# Tuning a minibinder against the ATP phosphoribosyltransferase regulatory subunit

The starting design is a 79-residue minibinder that lays its second strand alongside a target strand and rests its second helix on a neighboring hydrophobic surface. The target is the ATP phosphoribosyltransferase regulatory subunit from Lactococcus lactis subsp. cremoris, possibly just one domain of it.

Target sequence: MQQNPLEALTLKNTIVEIGSAAFFKRLCELSGGDAPLFSELLEKKSLSGMKAFVDKHEMRGAPRDLLLALMTTTDLPTMKKLVLATGDEKLSQALEMLEALNLPDKTAICQIHYDFAMVPAMGYYTGLMFQVYVEGVAQAVISGGRYDKLLKQFGKTTGSIGFCVHMDNVMKGLNND

Starting binder sequence: DDNNNMTITFKDDNGRTQTVTLMGMPKKTIKFSSMKDFIKELKKELKKYFSKEMLKLIALIIKIFMGDEYKDEIDLLPA

This is the structural model for those sequences.
Amino acid sequence: MQQNPLEALTLKNTIVEIGSAAFFKRLCELSGGDAPLFSELLEKKSLSGMKAFVDKHEMRGAPRDLLLALMTTTDLPTMKKLVLATGDEKLSQALEMLEALNLPDKTAICQIHYDFAMVPAMGYYTGLMFQVYVEGVAQAVISGGRYDKLLKQFGKTTGSIGFCVHMDNVMKGLNND
Amino acid sequence: DDNNNMTITFKDDNGRTQTVTLMGMPKKTIKFSSMKDFIKELKKELKKYFSKEMLKLIALIIKIFMGDEYKDEIDLLPA
């Protein structure tokens, strides 16, 4: 009896998604001046909306290809190729930070994916972001990000991590049959 | 109940802050100046809900974001 209600949550088919606040912010700078709409399209993963957006803004060539691929590209080599074709250094630097993590595609308990369309949950995120999803629960059970503060007096940045455990979503996972 | 959060914070000697928020828990704020004590409290709360394997994943995520400086302390989480 004690074993059932007190057992720790055992998670299978867990997905960890990794994103970059720097990548998102640079995309917003390049989006033709309508960052709120652009952000909404990314949050909704609206491919048709993005097609209309790039057409409305008369985007062509590499920038167009990049924006149309954001929601469907999950592998880093493909995204690096798309970004390289744009020539943008800030997008490239953001991908280099993701690449430097050298993350495996999976572990014994989870798959690890990139989400190049990830929108920061917190405006102060400046670097890496993540979300953790578990089977049977549509919303993330854990989300977080890194924020770096510039120490103005010394020109240094410091890294901090913040993450939230969404207990309501965890409890949904524990209650699933 | 929008402000029902338990918050656990570590602030190191360099002014970096690491914060974990348990959303949907009774409001409580606990601050630590020791990474070891921070991880010990985090483990106490998370092991009620997460398997050892999930605690290993959480520790991996923390190490990815913080680097190797506190590796030994962070590894206490799934120990």
């Amino acid at each position: 009896m004690q074993q059932n209600p007190l057992e720790a949550l055992t998670l299978k088919n867990t997905i960890v998604e990794i994103g970059s606040a720097a990548f998102f912010k640079r995309l917003c700078e390049l989006s033709g001046g309508d960052a709120p709409l652009f952000s909404e399209l990314l949050e909704k993963k609206s491919l048709s909306g993005m097609k209309a957006f790039v057409d409305k803004h008369e985007m062509r060539g590499a920038p167009r290809d990049l924006l149309l691929a954001l929601m469907t590209t999950t592998d880093l080599p493909t995204m690096k190729k798309l970004v390289l074709a744009t020539g943008d250094e800030k997008l490239s630097q953001a991908l280099e930070m993701l690449e430097a993590l050298n993350l495996p595609d999976k572990t014994a308990i989870c798959q690890i994916h990139y989400d190049f369309a990830m929108v920061p949950a917190m405006g102060y995120y400046t670097g890496l972001m993540f979300q953790v999803y578990v089977e049977g629960v549509a919303q993330a059970v854990i989300s977080g990000g890194r924020y770096d503060k510039l120490l103005k007096q010394f020109g240094k940045t410091t890294g901090s991590i913040g993450f939230c455990v969404h207990m309501d979503n965890v409890m949904k996972g524990l209650n699933n049959d | 109940d929008d402000n029902n959060n338990m918050t656990i914070t570590f602030k190191d000697d360099n002014g970096r802050t690491q914060t974990v928020t348990l959303m949907g828990m009774p409001k409580k704020t606990i601050k630590f100046s020791s990474m070891k004590d921070f991880i010990k409290e985090l483990k106490k709360e998370l092991k009620k809900y997460f398997s050892k394997e999930m605690l290993k994943l959480i520790a991996l995520i923390i190490k990815i974001f913080m680097g190797d400086e506190y590796k030994d302390e962070i590894d206490l989480l799934p120990a």

Binder T19, T21 and M23 make backbone hydrogen bonds along the target stretch from I161 to M167. Target F163 lies where the binder's strand and helix meet, touched by V20 from the strand and by I58 and I62 from the helix.

All structures and binding effects here come from a prediction model, not from laboratory measurement. Each mutant is built on the running best and compared with it, beginning with the starting design.

## The paired strand and the helix beside it

The first mutant combines L22R and I58A. Binder L22 packs on target V165, and I58 on target I142 and F163. Predicted binding is sharply reduced, and the model finds no reliable placement for the binder. Adding charge at one hydrophobic contact while hollowing out another could hurt in both places.

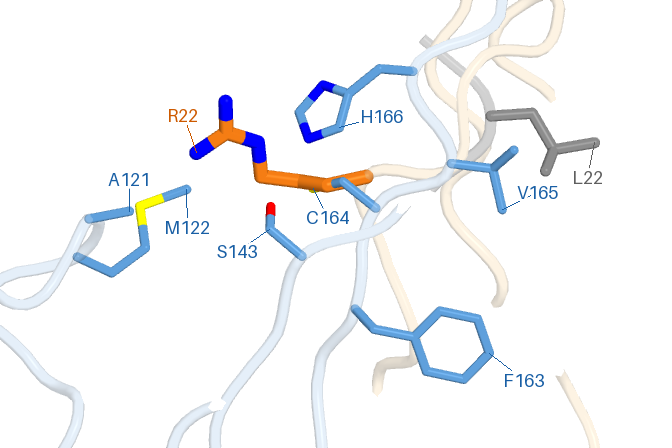
L22R overlaid on the earlier pose near target F163, C164 and V165, with the old side chain gray, the new one orange and target residues blue. Here and below, any dashes link polar atoms that lie close in one sampled model; some don't hold up in repeat predictions, and the text doesn't count them.

Next come T21I and I61K. Binder T21 pairs with the backbone of target F163 and V165 and touches C164, while I61 rests on target F130. The pair is predicted to impair binding severely, leaving the docking uncertain. Burying lysine against an aromatic ring is a plausible cost, though T21I may contribute.

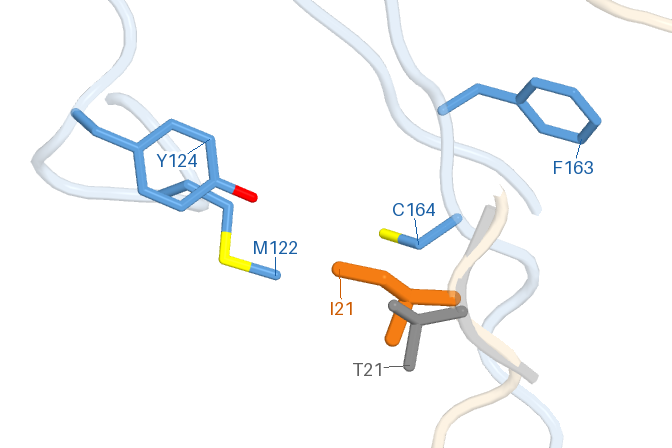
T21I with target M122, Y124, F163 and C164.

T21R changes that same threonine, this time with I64Y, whose original isoleucine touches target L101 and L103. Predicted binding again falls steeply, with no dependable pose. Both replacements are bigger and more polar, so crowding at either site is possible.

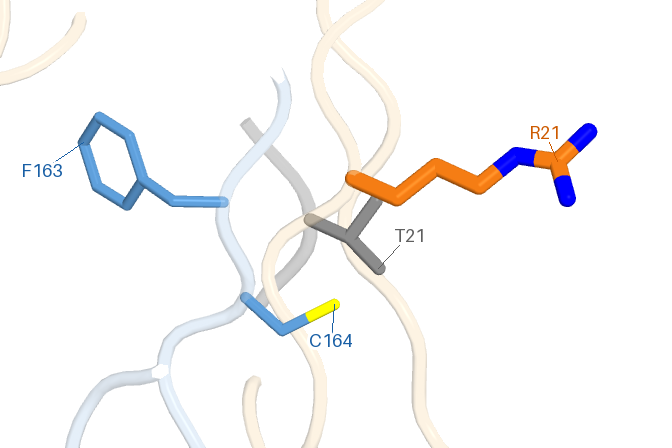
T21R overlaid on the earlier pose beside target F163 and C164.

R16T and M54L alter the binder's contacts with the target's T158–G159 loop and L11, respectively. Together they are predicted to impair binding greatly, and no convincing complex emerges. Methionine to leucine looks mild, but leucine branches and is less flexible, which may matter in a snug site. This mutant cannot separate that from losing the arginine.

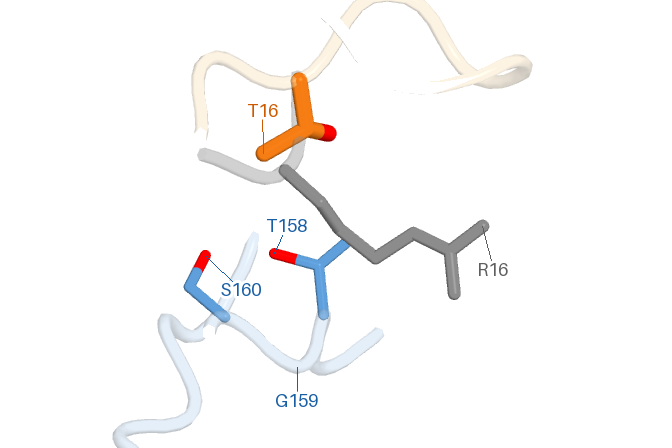
R16T overlaid on the earlier pose by target T158, G159 and S160.

L22F alone replaces the leucine on target V165, and predicted binding is reduced. The ring packs on target F163 instead, and the binder shifts. Its helix gains contacts with target I18, V132 and F163, but T19 loses its backbone bond to F163, while Q18 and T21 slip off target I161 and C164. The larger side chain seems to be accommodated at the expense of strand pairing.

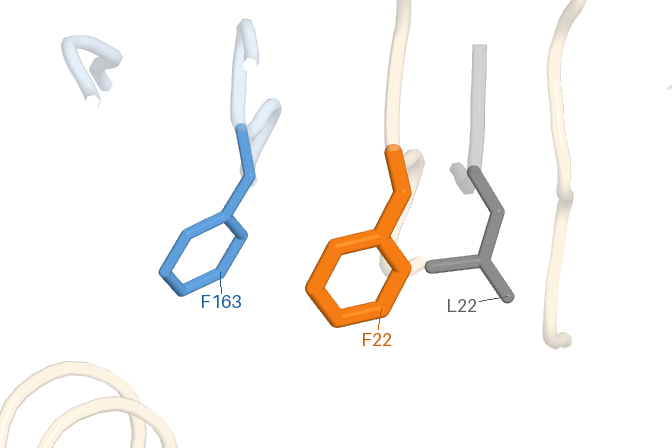
L22F and target F163, with the old binder overlaid on the new pose.

T21F with L22A changes the neighboring binder residues that rest on target C164 and V165. Predicted binding is much reduced. In the shifted pose, F21 lies on target G162 and F163 without the threonine's backbone bonds, and A22 only grazes the target strand. Binder T19 also loses its bond to F163. The likely problem is disrupted pairing, which either mutation could cause.

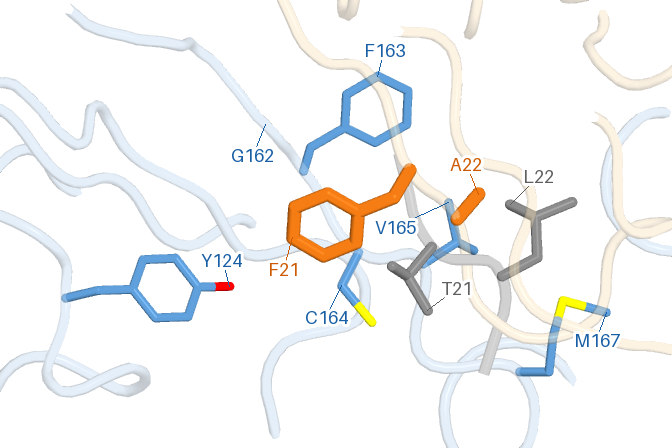
T21F and L22A among target Y124, G162, F163, C164, V165 and M167.

## The loop, helix and strand around target F163 and V165

T19R is combined with F50I. Binder T19 pairs with the backbone of target I161 and F163, and the loop residue F50 covers target L9, V165 and V170. This mutant is predicted to impair binding heavily, and its position on the target is unresolved. Isoleucine may cover too little of the patch, and arginine gives up threonine's strong preference for strands.

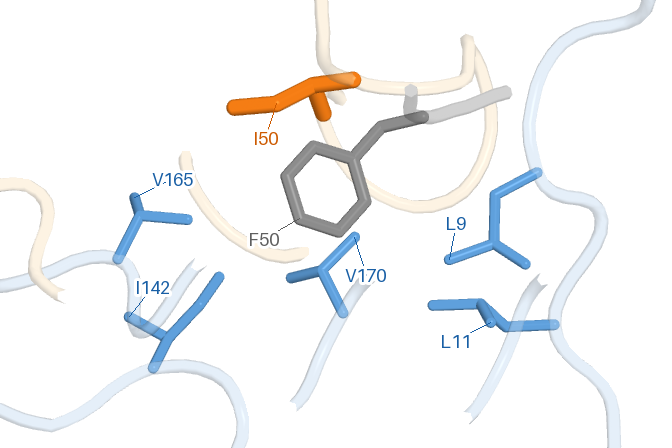
F50I overlaid on the earlier pose near target L9, L11, I142, V165 and V170.

I58L and I61T both sit on the binder helix, where the isoleucines meet target I142, F163 and F130. Predicted binding drops a long way, and the model cannot settle on a pose. Threonine is smaller and more polar than isoleucine, and leucine branches differently, so the helix may no longer fit this aromatic surface.

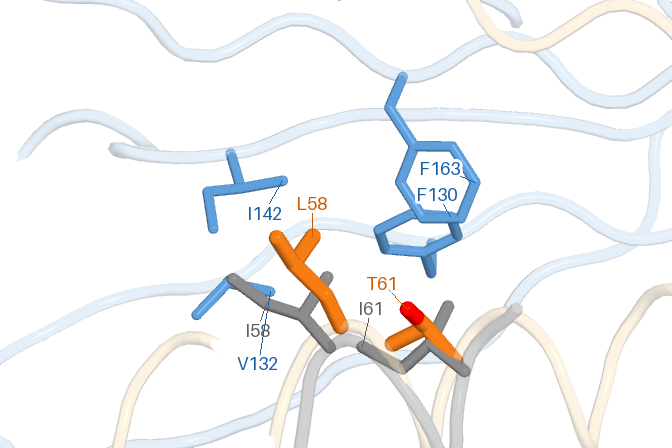
I61T and I58L with target F130, V132, I142 and F163.

L22K is a single mutation of the leucine on target V165. It is predicted to impair binding drastically, with no trustworthy docking. Here the effect belongs to position 22 alone. Given the arginine, phenylalanine and alanine mutants as well, the site appears to prefer an uncharged, aliphatic side chain of about leucine's size.

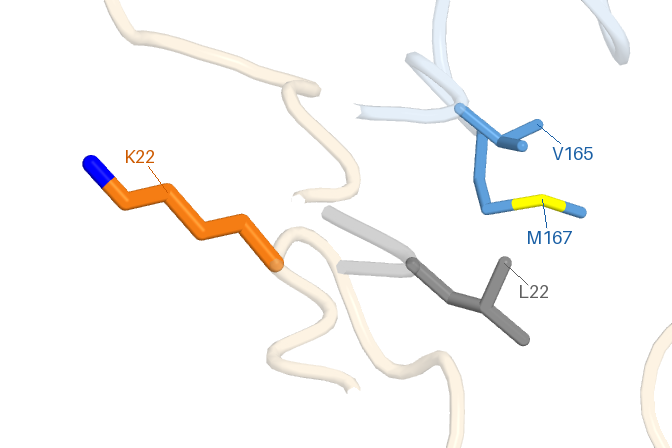
L22K overlaid on the earlier pose next to target V165 and M167.

T21R returns with M23I. Both original residues touch target C164, and binder M23 continues the backbone pairing to target V165 and M167. Predicted binding is far lower, and the binding mode is uncertain. Every mutant that replaces T21 has fared badly, suggesting that a small residue suits it, although each carries a second mutation.

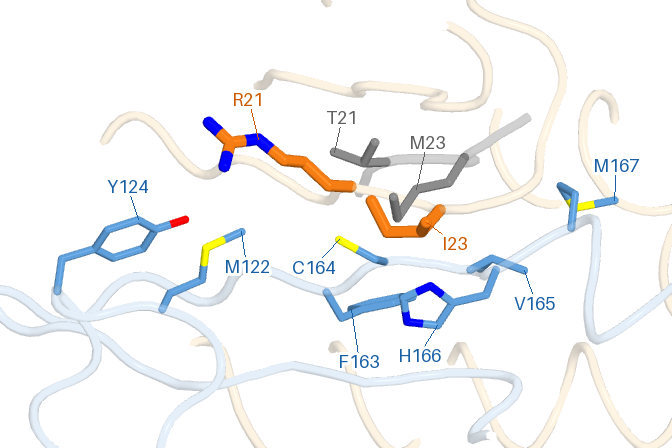
M23I and T21R overlaid on the earlier pose along target F163 to M167.

## The strand's near end and the start of the helix

T17N and M54W change a binder residue whose backbone bonds to target S160 and the methionine on target L11. The combination is predicted to impair binding strongly and yields no credible pose. Tryptophan may not fit where a flexible methionine does, and asparagine is a poorer strand former than threonine.

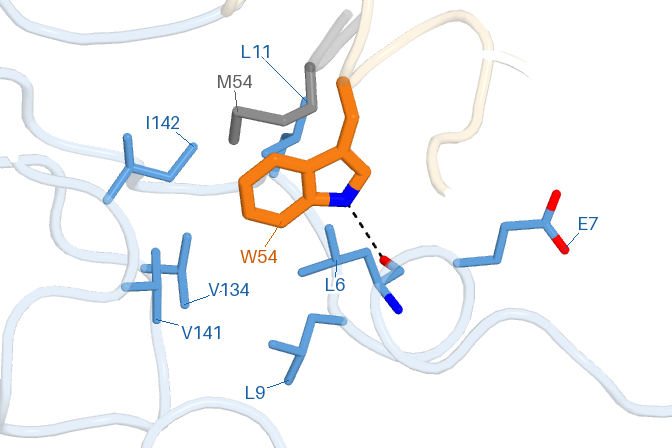
M54W surrounded by target L6, E7, L9, L11, V134, V141 and I142.

Q18L replaces a binder glutamine that packs on target I161. It is predicted to improve binding. The leucine keeps that contact and also reaches target F163. An all-hydrocarbon side chain probably suits this surface better than an amide, which sheds water at a cost when buried. Q18L is carried forward in the new running best.

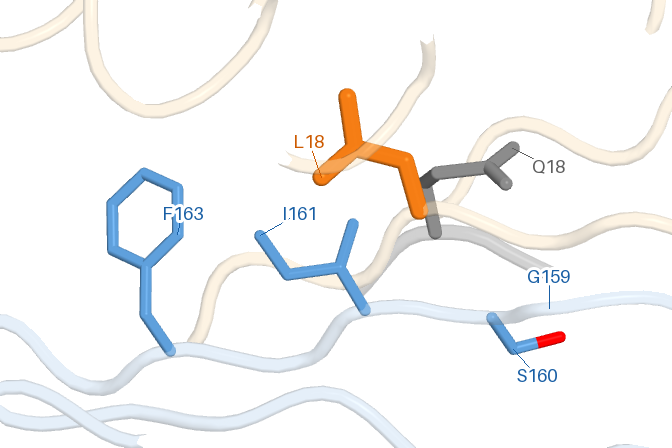
Q18L beside target G159, S160, I161 and F163.

T17W is paired with S51K. In the running best, binder T17 hydrogen-bonds to target S160 and the I161 backbone, while S51 has no consistent target contact. Predicted binding is reduced. W17 keeps backbone bonds and packs on S160, and K51 touches target T10. Binder F50 and I61 gain packing too, so added contact is evidently not enough. Losing threonine's hydroxyl beside S160 may be part of the cost.

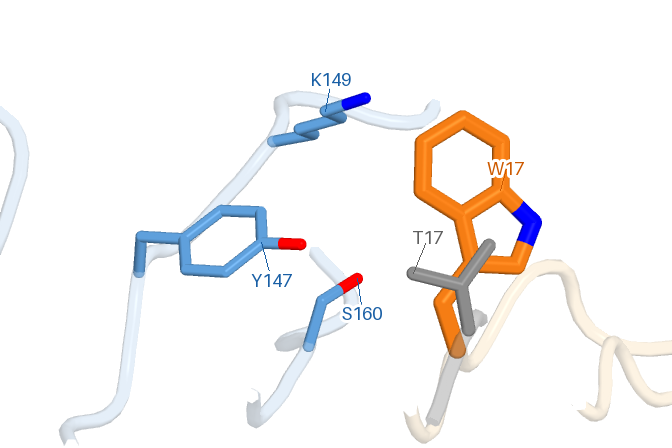
T17W near target Y147, K149 and S160.

## The strand and its flanking contacts

R16T now comes with M23Y. Binder R16 touches target T158, and M23 packs on target C164 and H166. Predicted binding is essentially unchanged, so the running best stays. T16 only brushes target G159, while Y23 preserves the methionine's packing and backbone bonds. Elsewhere, binder F50 and M54 pick up target L9 and L11, and T21 loses C164. Tolerance of R16T here points toward M54L in the earlier pair, though the backgrounds differ.

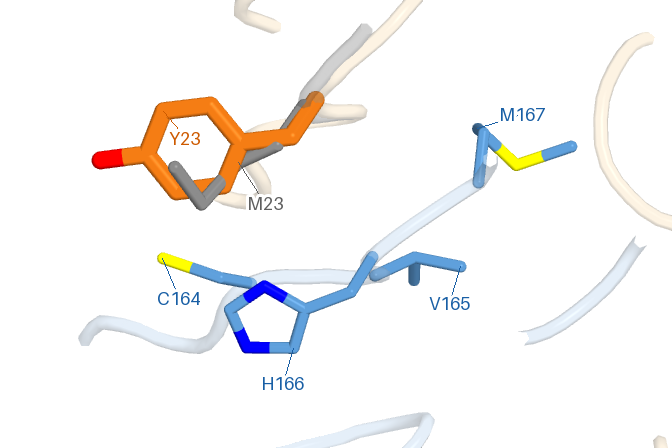
M23Y against target C164, V165, H166 and M167.

V20M lengthens a binder side chain that sits on target F163. It leaves predicted binding about the same and is not kept. The methionine still touches F163, while binder I61 gains contact with that ring and I58 loses it. This looks like a reshuffling of hydrophobic packing with no net benefit.

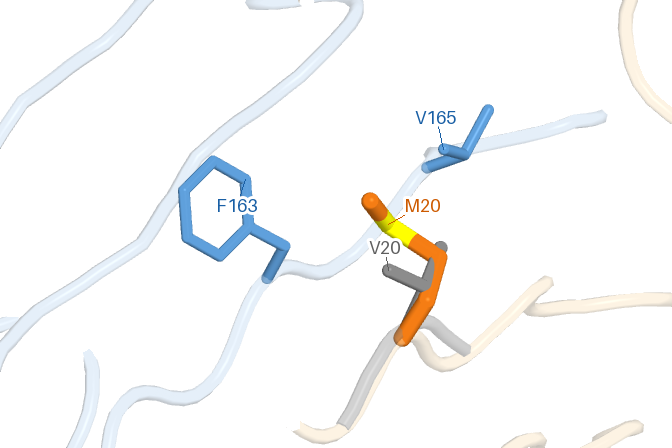
V20M with target F163 and V165.

M25K and M66F replace two binder methionines, one in a loop on target M167 and one on the helix against target I161. Predicted binding is improved, and both mutations join the running best. K25 hardly reaches M167, while F66 keeps the I161 contact. Binder M54 gains target L11 and F65 gains target I18 and M129, although binder L18 loses F163. The rigid ring may seat the helix better, and lysine may suit a more exposed loop, but neither is tested alone.

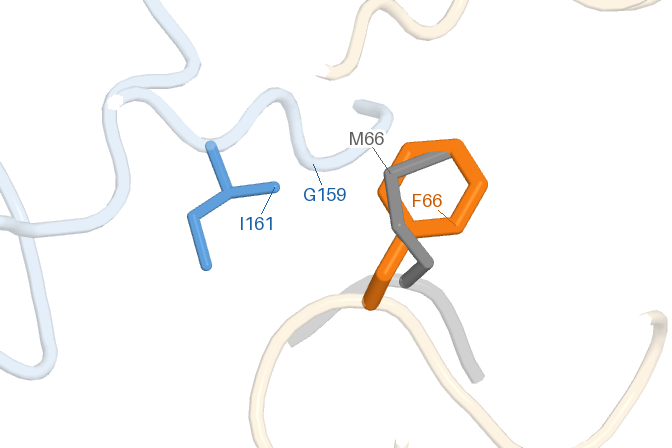
M66F next to target G159 and I161.

T19H and F50I change the threonine paired with target I161 and F163 and the ring now on target V165 and V170. They are predicted to impair binding, and neither is kept. H19 retains the backbone bonds, but I50 touches only V170, and contacts rearrange around binder R16 and T17. Both F50I mutants lose ground, which fits a need for the larger ring, though both also change position 19.

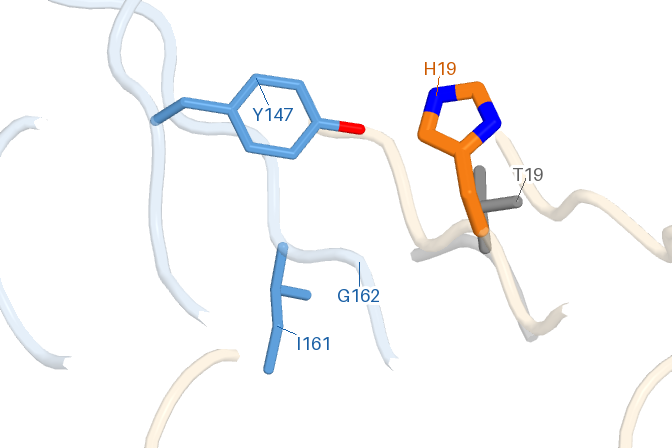
T19H near target Y147, I161 and G162.

## The complex as a whole

The best design overall carries Q18L, M25K and M66F. Its predicted binding is greatly improved over the start, and its interface is modelled with confidence.

Final binder sequence: DDNNNMTITFKDDNGRTLTVTLMGKPKKTIKFSSMKDFIKELKKELKKYFSKEMLKLIALIIKIFFGDEYKDEIDLLPA

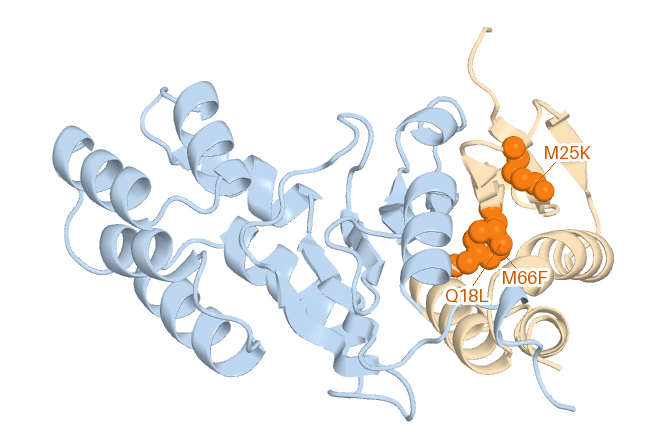
The whole final complex, with the target pale blue, the binder pale orange and side chains that differ from the start shown as orange spheres.

The predictions favor unbroken backbone pairing from binder positions 17 to 23 along target S160 to M167, with threonines retained at 17, 19 and 21. They favor leucine at 18 against target I161 and leucine at 22 against target V165, the clearest preferences because single mutations support them. Position 20 accepts valine or methionine, while 16 and 23 appear to tolerate some change.

Beside the strand, the predictions favor a hydrophobic face, with binder F50 over target V165 and V170, M54 on target L11, and I58 and I61 on target I142, F163 and F130. Binder I64 and F65 extend that face, and F66 is favored together with K25. This evidence comes from paired mutations or contacts alone, so it is less certain. Avoid charge or an aromatic ring at 22, and be wary of bulk at 21, polar side chains at 61, and any extra packing that comes at the price of the strand's backbone bonds.